# Reading a nanobody interface with a DUF192 protein, mutation by mutation

The starting design was a 119-residue nanobody (VHH) set against a DUF192 domain-containing protein from Cyanophyceae. Every structure and every effect on binding described here came from computation, and none was measured.

Target sequence: MTAQAKISGQVINLQVPKTPEQHASGLMYRTELADDQGMLFSFDPPRQVNFWMKNCKISLDMIFLQSDVVQAIAVDVPPCVADPCPMYGSGVPVDQVIEIRGGRTKELGLKVGDRIIIRNENSIIYRG

Starting nanobody: QVKLEESGGGLVQAGRSLRLSCAASEHAFRADYLGWFRQAPGKERESVAVIRTDNGKTSYADSVKGRFTISRDNAKKTLYLQMNSLKPEDTAVYYCAAFHDNVRYAVSWGQGTQVTVSS

The predicted pose of the binder on its target:
Amino acid sequence: MTAQAKISGQVINLQVPKTPEQHASGLMYRTELADDQGMLFSFDPPRQVNFWMKNCKISLDMIFLQSDVVQAIAVDVPPCVADPCPMYGSGVPVDQVIEIRGGRTKELGLKVGDRIIIRNENSIIYRG
Amino acid sequence: QVKLEESGGGLVQAGRSLRLSCAASEHAFRADYLGWFRQAPGKERESVAVIRTDNGKTSYADSVKGRFTISRDNAKKTLYLQMNSLKPEDTAVYYCAAFHDNVRYAVSWGQGTQVTVSS
């Protein structure tokens, strides 16, 4: 299942988890991610979320959103190979996180404060 | 669901010690990892110490190694951070968190606990 985000005029096709397990594991173990692909994580209610790169095999950009507004961007985050793994977040509650190929947000010129509208036909939402 | 509550912060003189506590729900305490994080004003949140719950292995940020000790009390479902030889640069809000090997994220609840180290 997919959703779409338009970022600086480019359409990014976002994988949407179908199960709680897929939502939890995200892009762990992936070895490739195309320039127009990513993953969407949704959280309801909005909450402070910190991601790590344990079990990830490629570098990722993490985009933290609240009400369509970018709160933080972690750019070109490398896989974690030794504890303690660094954690990445926004310091404020978020309702969505997008992950795309590491470095891609810089190529697209995305900035904190930008708006990203996501069109989502089906999704699993994290409910805590 | 998952609840973590930090306590034990305060104002202390440099060179002194302080012990932080984190009361955890049973689900949080059963996580694969428990850890402490800190955030100083104007800085990003950083990892301080992590304990792997299945084998007790601990890992520390270089800036605190040899001075801080992470530990836990399974009966009380409580995580601890013993902070010795405190320095002004240890001043921050301290947060605890629970993590799982196959989960990309943790969610934090609560306000953290302020540690202020005076010269």
């Amino acid at each position: 299942m997919t959703a779409q985000a338009k970022i600086s005029g480019q359409v990014i096709n976002l994988q949407v988890p179908k199960t709680p397990e897929q939502h939890a594991s995200g892009l762990m173990y992936r070895t490739e991610l195309a320039d127009d692909q990513g993953m969407l994580f949704s959280f309801d209610p909005p909450r402070q979320v910190n991601f790590w790169m344990k079990n990830c095999k490629i570098s990722l950009d993490m985009i933290f959103l609240q009400s369509d507004v970018v709160q933080a961007i972690a750019v070109d985050v490398p896989p974690c190979v030794a504890d303690p793994c660094p954690m990445y977040g926004s310091g404020v509650p978020v309702d969505q996180v997008i992950e795309i190929r590491g470095g891609r947000t810089k190529e697209l010129g995305l900035k904190v404060g930008d708006r990203i509208i996501i069109r989502n036909e089906n999704s699993i939402i994290y409910r805590g | 669901q998952v609840k973590l509550e930090e306590s034990g912060g305060g104002l202390v003189q440099a060179g002194r010690s302080l012990r932080l506590s984190c009361a955890a729900s049973e689900h949080a305490f059963r996580a694969d990892y428990l850890g402490w994080f800190r955030q100083a004003p104007g800085k990003e949140r950083e990892s301080v110490a992590v304990i792997r719950t299945d084998n007790g292995k601990t890992s520390y940020a270089d800036s605190v190694k040899g001075r801080f000790t992470i530990s836990r009390d399974n009966a009380k479902k409580t995580l601890y951070l013993q902070m010795n030889s405190l320095k002004p640069e240890d001043t921050a809000v301290y947060y605890c968190a629970a993590f799982h090997d196959n989960v990309r994220y943790a969610v934090s609840w609560g306000q953290g606990t302020q540690v202020t180290v005076s010269s």

Numbering is sequential along each chain and follows no antibody scheme. The binder's CDR3 lay along the target strand carrying Asn50, Phe51 and Trp52, making backbone hydrogen bonds with it. From that loop, Arg104 reached target Glu99, Tyr105 lay against target His23, Phe43 and Phe51, and Val107 touched target Arg47 and Val49. Binder Tyr33 and Phe99 both met target Trp52, while framework and CDR2 residues covered the target stretch from Asp83 to Met87.

A script chose the mutations. Each variant was built on, and compared with, the best design up to that point, here called the parent.

## Tyr33→Ile

Predicted binding after Tyr33→Ile was about the same. In CDR1, the tyrosine had rested against target Trp52 and Lys54. The shorter isoleucine only grazed those residues and Asp83, and binder Arg52 ended up near the like charge of target Lys54. These contacts did not explain why the swap cost so little. The starting design remained the parent.

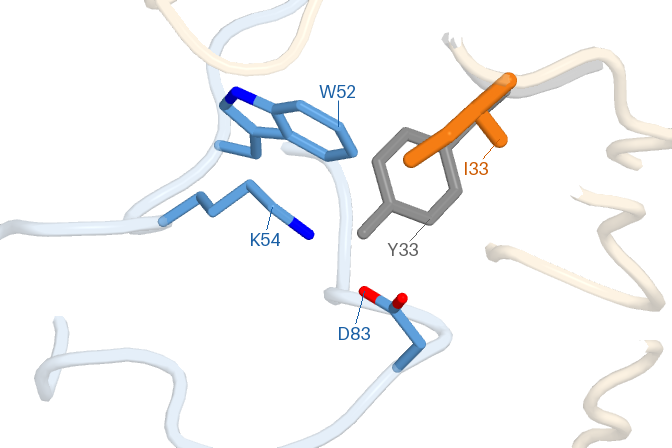
Tyr33→Ile beside target Trp52, Lys54 and Asp83, with the old side chain in gray, the new one in orange and target residues in blue. Here and below, any dashes link polar atoms that lie close in one sampled model; some don't hold up in repeat predictions, and the text doesn't count them.

## Asp101→Glu

The predicted binding outlook for Asp101→Glu was positive. This CDR3 aspartate had hydrogen-bonded to target Asn55 through its backbone alone. Glutamate kept that bond and added another from its side chain, while neighbouring binder Asn102 gained a hydrogen bond to target Tyr29. With the charge unchanged, the extra methylene probably supplied useful reach. This variant became the parent.

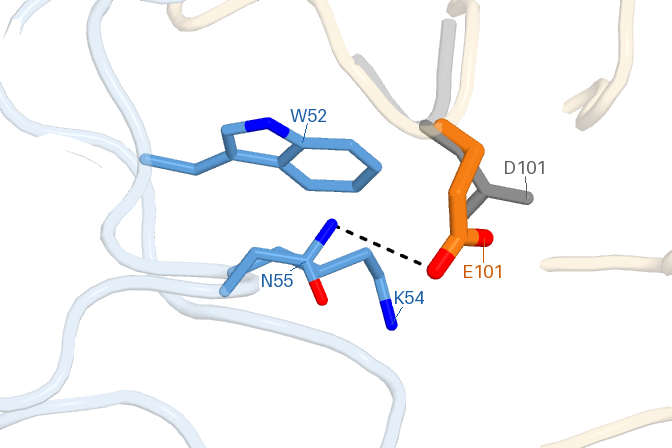
Asp101→Glu with target Trp52, Lys54 and Asn55.

## Val107→Glu

Following Val107→Glu, the nanobody was expected to bind about as tightly as the parent. In that parent, the CDR3 valine no longer had a consistent target contact. Glutamate lay against target Arg47 and formed a salt bridge with it. Pairing charges means stripping away some of their water, which may have cancelled the benefit. Val107 stayed.

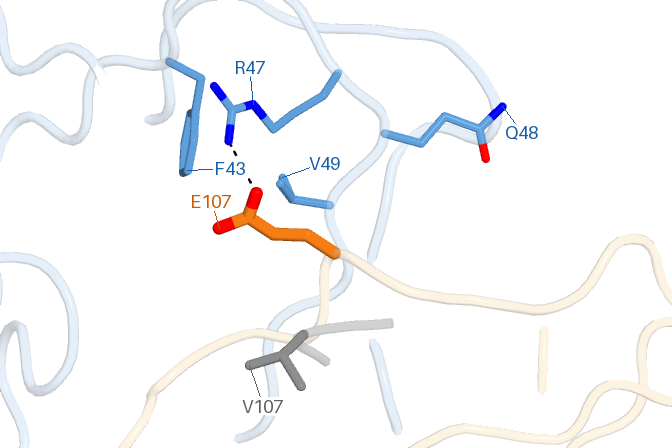
Val107→Glu with target Phe43, Arg47, Gln48 and Val49, the old binder overlaid on the new pose.

## Arg104→Tyr

Against the target, Arg104→Tyr made for a far worse predicted binder. In the middle of CDR3, arginine had nestled among target Ser25, Met28, Phe51 and Cys56. Its side chain bonded to the backbone of target Trp52 and paired with target Glu99, while its own backbone bonded to those of target Ala24 and Trp52.

The tyrosine variant could not be placed reliably on the target, so its contacts were unknown. A rigid, neutral ring presumably could not replace a flexible chain ending in a positive charge. The mutation was dropped.

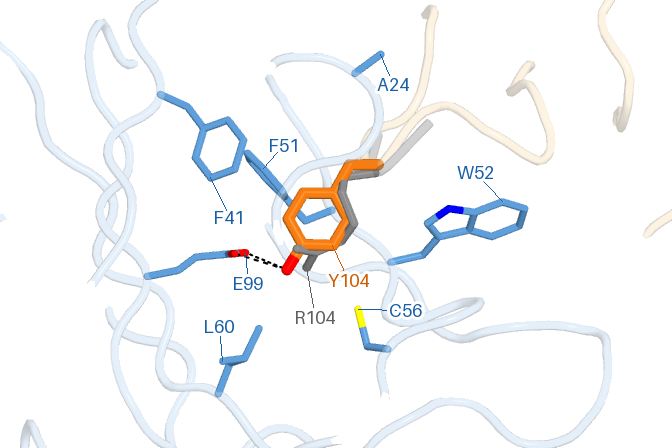
Arg104→Tyr among target Ala24, Phe41, Phe51, Trp52, Cys56, Leu60 and Glu99.

## Tyr33→Ile on the Glu101 parent

Computed binding after Tyr33→Ile was again about the same, this time with Glu101 present. Isoleucine merely brushed target Trp52 and Lys54, where tyrosine had packed. Binder Glu101 lost its side-chain bond to target Asn55, and binder Ala106 lost its backbone bond to target Asn50. Individual modelled hydrogen bonds could evidently disappear without a clear penalty. The parent kept Tyr33.

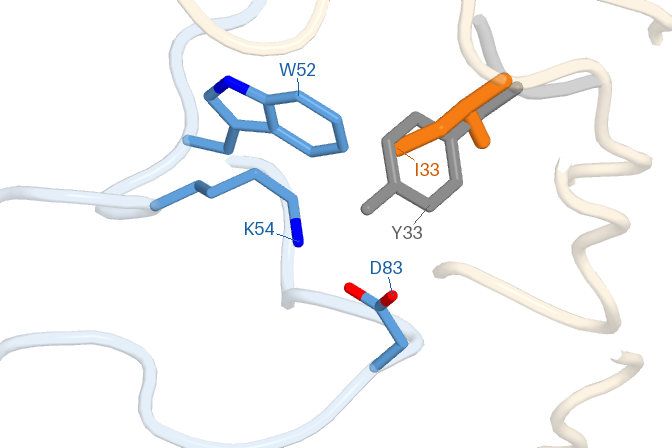
Tyr33→Ile near target Trp52, Lys54 and Asp83.

## Asn102→Trp

For Asn102→Trp, the modelled binding outlook was roughly neutral. The CDR3 asparagine had hydrogen-bonded to target Tyr29 and Asn55, and tryptophan leaned on the same pair. Elsewhere, binder Tyr33 lost its packing against target Lys54, and binder Glu101 its side-chain bond to Asn55. The broad indole surface may have compensated for the missing polar contacts. The parent was unchanged.

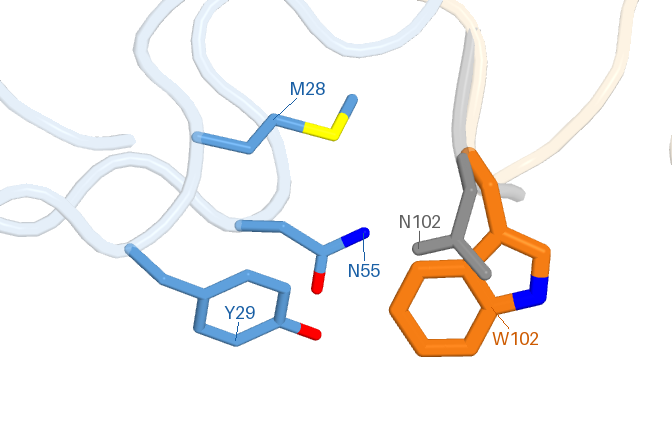
Asn102→Trp with target Met28, Tyr29 and Asn55.

## Tyr33→Asp

Following Tyr33→Asp, the nanobody was predicted to bind far less tightly. Aspartate formed a salt bridge with target Lys54 but gave up the ring's packing on that lysine and on Trp52. Binder Arg52 came close to Lys54, and binder Glu101 lost its side-chain bond to target Asn55.

Both secondary changes had also appeared with isoleucine at little cost. The likelier problem was therefore a small, charged group replacing hydrophobic bulk beside the target's tryptophan. The variant was discarded.

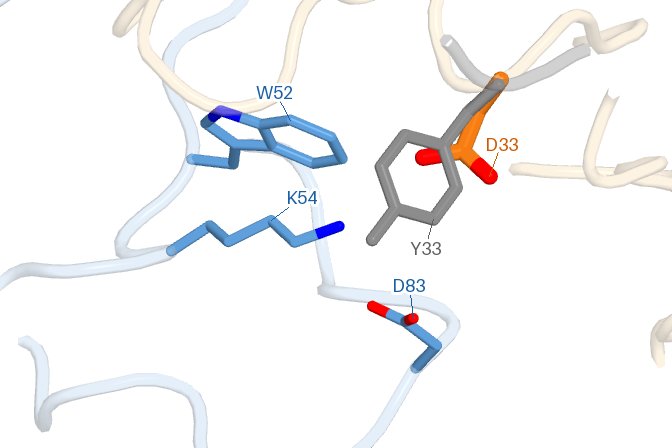
Tyr33→Asp with target Trp52, Lys54 and Asp83.

## Asn102→Ile

Asn102→Ile made for a worse binder in the predictions. Isoleucine could not make asparagine's hydrogen bonds to target Tyr29 and Asn55, and it only skimmed target Ala24, Ser25 and Met28. Binder Glu101 settled against target Lys54 and lost its side-chain bond to Asn55. Unlike tryptophan, isoleucine apparently offered too little packing in exchange, and Asn102 stayed.

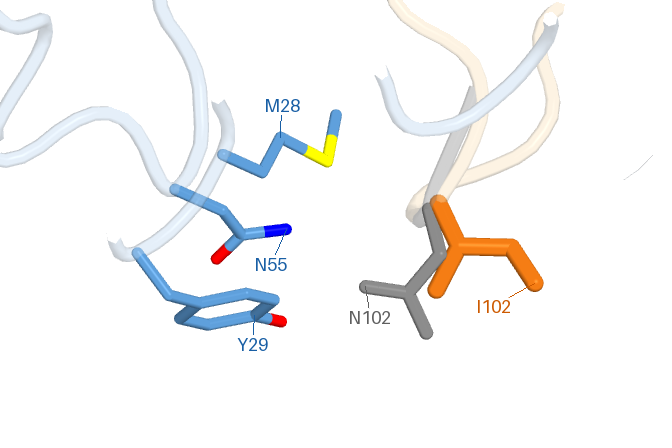
Asn102→Ile beside target Met28, Tyr29 and Asn55.

## His100→Asn

Binding after His100→Asn was computed to be about the same. Histidine and asparagine alike made only glancing contact with target Trp52, so this CDR3 side chain probably contributed little to the interface. The mutation was not carried forward.

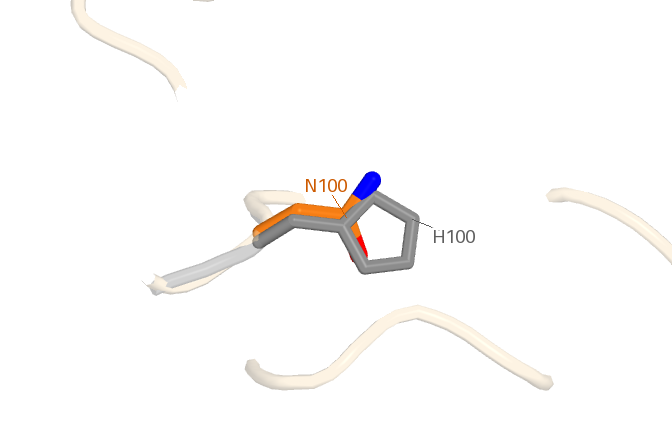
His100→Asn, with no target residue near enough to be drawn.

## Phe99→Met

The computed binding outlook for Phe99→Met was favorable. Near the start of CDR3, phenylalanine had packed against target Trp52 and Met87, and methionine kept the same partners, so the contacts alone did not explain the gain. A flexible hydrophobic chain may have fitted that surface more comfortably than a rigid ring. This variant, carrying Met99 and Glu101, became the parent.

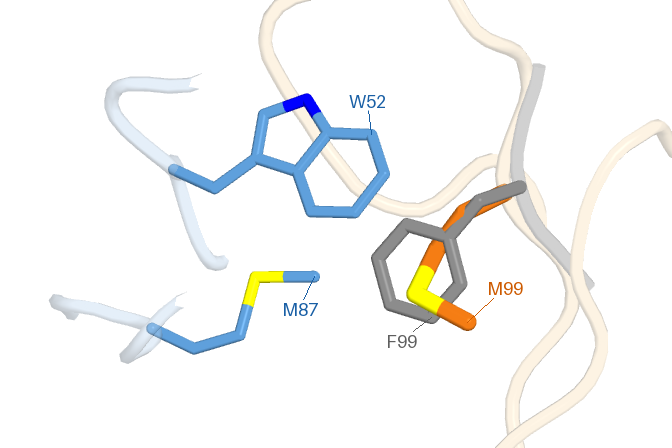
Phe99→Met with target Trp52 and Met87.

## Asn102→Gly

Following Asn102→Gly, the nanobody was expected to bind less tightly. Removing the side chain removed its hydrogen bonds to target Tyr29 and Asn55, leaving faint contact with target Ala24, Ser25 and Met28. As with isoleucine, nothing seemed to replace those bonds. The parent was retained.

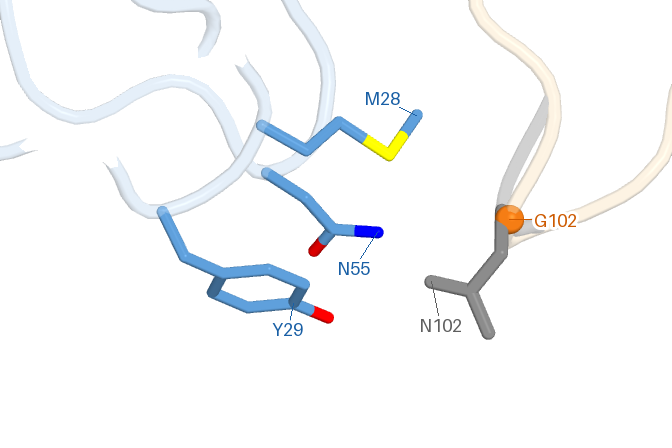
Asn102→Gly near target Met28, Tyr29 and Asn55.

## Asn102→Val

Against the target, Asn102→Val made for a poorer predicted binder. Valine stayed near target Tyr29 and Asn55 but touched them only lightly, as it did Ala24, Ser25 and Met28. Though close to asparagine in size, it had no amide for hydrogen bonding, which probably accounted for the loss. New packing between binder Trp109 and target Met87 did not rescue the variant, and it was set aside.

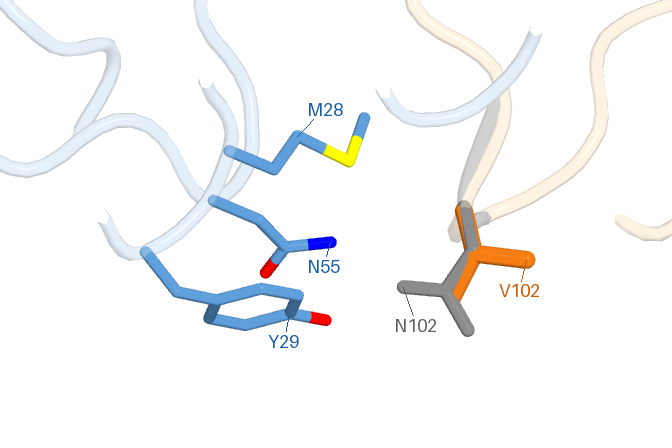
Asn102→Val with target Met28, Tyr29 and Asn55.

## Ala106→Phe

Predicted binding after Ala106→Phe was weaker. This CDR3 position kept its backbone hydrogen bond with target Asn50, and the new ring packed against Asn50 and Met87. Binder Tyr105 also gained contact with target Phe41, and binder Val107 with target Arg47 and Val49. The added contacts did not explain the decline, although fitting in the ring may have strained the loop. Ala106 stayed.

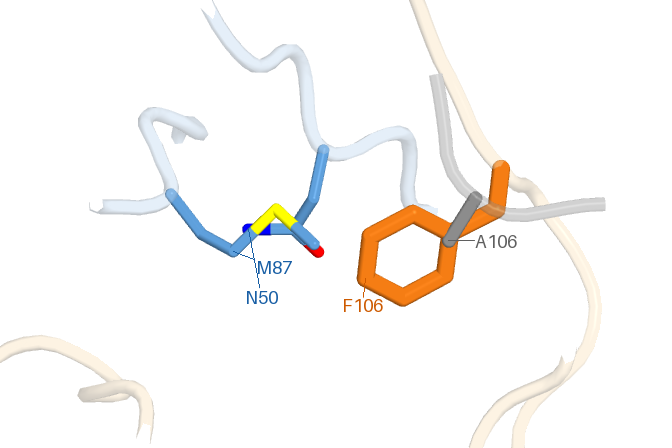
Ala106→Phe with target Asn50 and Met87.

## Ser59→Glu

For Ser59→Glu, the predicted binding outlook was negative. The CDR2 serine had sat against target Asp83, and glutamate did too. That put an acidic side chain beside another, making charge repulsion a plausible cause. Binder Trp109 gained contact with target Met87, but the variant was not kept.

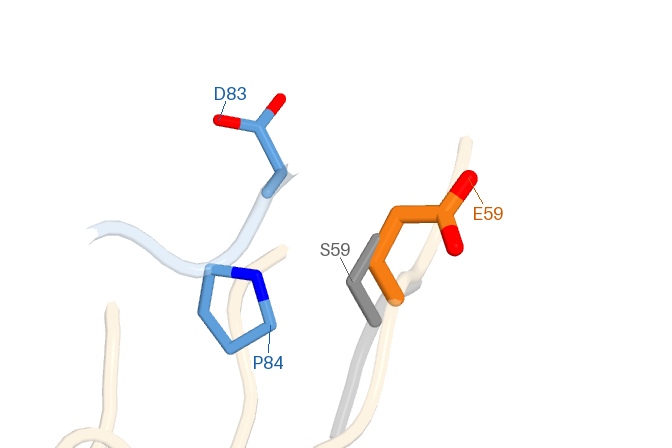
Ser59→Glu beside target Asp83 and Pro84.

## Tyr33→Ser

Following Tyr33→Ser, the nanobody was modelled as binding far less tightly. Serine made no lasting target contact, so this position's packing on target Trp52 and Lys54 was gone. The side chains of binder Glu101 and Asn102 both lost their bonds to target Asn55. Glu101 instead packed and formed a salt bridge with Lys54, and binder Val107 met target Arg47.

Taken with the isoleucine and aspartate results, this suggested that position 33 needed hydrophobic bulk, though not necessarily a ring. Tyr33 was retained.

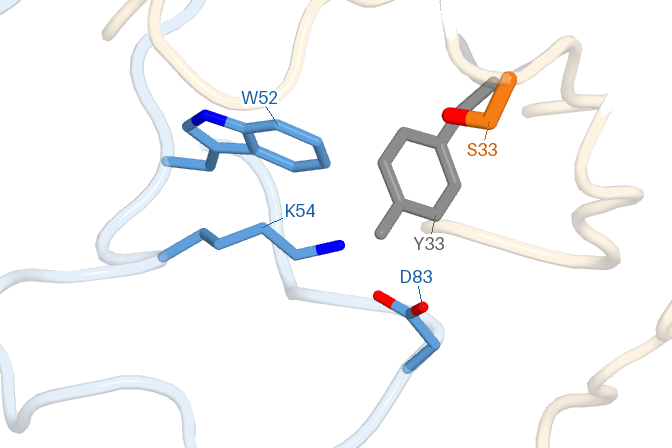
Tyr33→Ser with target Trp52, Lys54 and Asp83.

## Arg104→Leu

Arg104→Leu made for a much worse predicted binder. As with tyrosine, no trustworthy arrangement of the complex emerged. Leucine could mimic part of arginine's hydrocarbon stem, but it had nothing to offer target Glu99 or the Trp52 backbone from its side chain. Both replacements pointed to a need for arginine's reach and charged, hydrogen-bonding tip, without separating those features. Arg104 stayed.

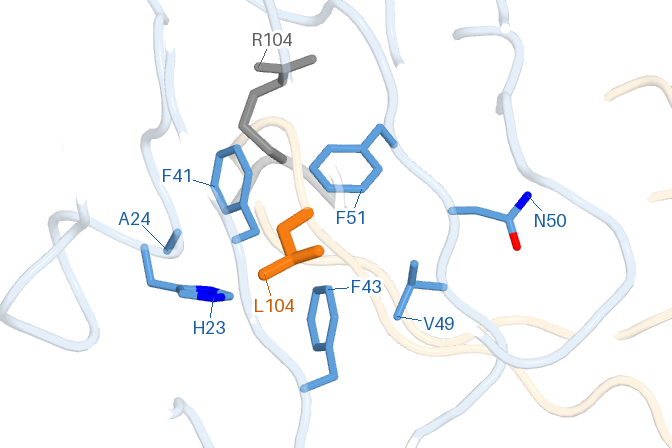
Arg104→Leu with target His23, Ala24, Phe41, Phe43, Val49, Asn50 and Phe51.

## Tyr105→Ile

Binding after Tyr105→Ile was predicted to be about the same. The CDR3 tyrosine had hydrogen-bonded to target His23 and packed against His23, Ala24, Phe43 and Phe51. Isoleucine kept only the phenylalanines and added target Val49, suggesting that nonpolar contact with this patch was sufficient.

Binder Ala106 and Trp109 also gained contact with target Met87, which may have helped, and binder Ser47 shifted its hydrogen bond from the backbone of target Cys85 to that of Pro84. The parent kept Tyr105.

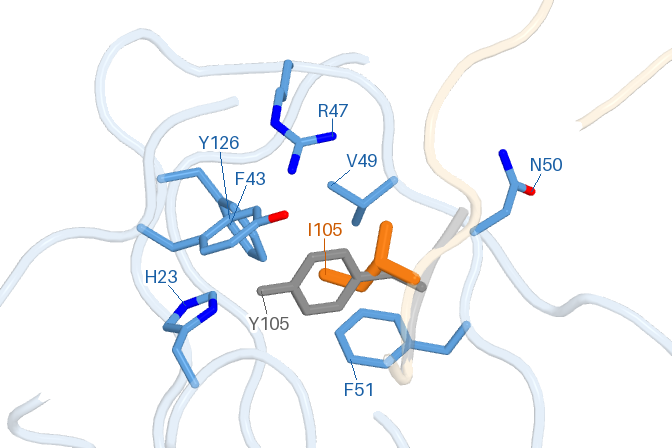
Tyr105→Ile among target His23, Phe43, Arg47, Val49, Asn50, Phe51 and Tyr126.

## The final design: Phe99→Met + Asp101→Glu

The best design overall carried Phe99→Met + Asp101→Glu. It was predicted to bind far better than the starting nanobody, and its interface was modelled with confidence.

Final nanobody: QVKLEESGGGLVQAGRSLRLSCAASEHAFRADYLGWFRQAPGKERESVAVIRTDNGKTSYADSVKGRFTISRDNAKKTLYLQMNSLKPEDTAVYYCAAMHENVRYAVSWGQGTQVTVSS

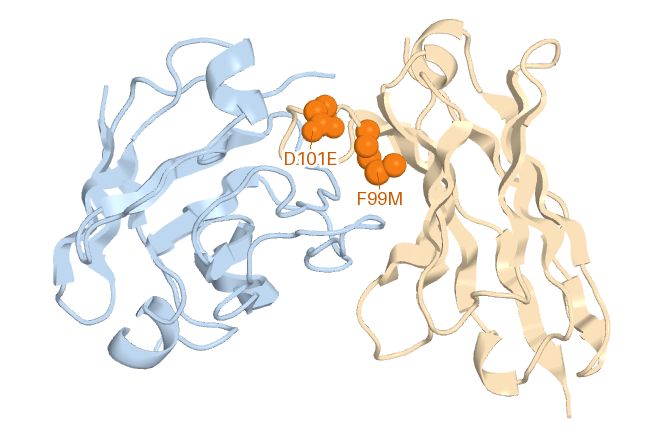
The whole final complex, with the target in pale blue, the binder in pale orange and the side chains from Phe99→Met + Asp101→Glu as orange spheres.

## What this target wants from a binder

The predictions favored a CDR3 hydrogen-bonded to the target backbone at Asn50 and Trp52, with binder Arg104 reaching target Glu99. Around that anchor they favored hydrophobic binder side chains: tyrosine or isoleucine at 33 beside target Trp52, methionine over phenylalanine at 99 against target Trp52 and Met87, and tyrosine or isoleucine at 105 against target Phe43 and Phe51.

At the polar edge formed by target Tyr29 and Asn55, they preferred glutamate to aspartate at binder position 101. Position 102 fared best when it engaged both of those residues, through asparagine's hydrogen bonds or tryptophan's packing. The mutations tried at binder positions 100 and 107 made little difference.

The predictions went most strongly against replacing binder Arg104 or putting a small polar or acidic residue at 33. They also disfavored glycine, valine or isoleucine at 102, a bulky ring at 106, and glutamate at 59 next to target Asp83. None of the variants that gained a salt bridge improved predicted binding, and both gains came from conservative changes to residues already touching the target.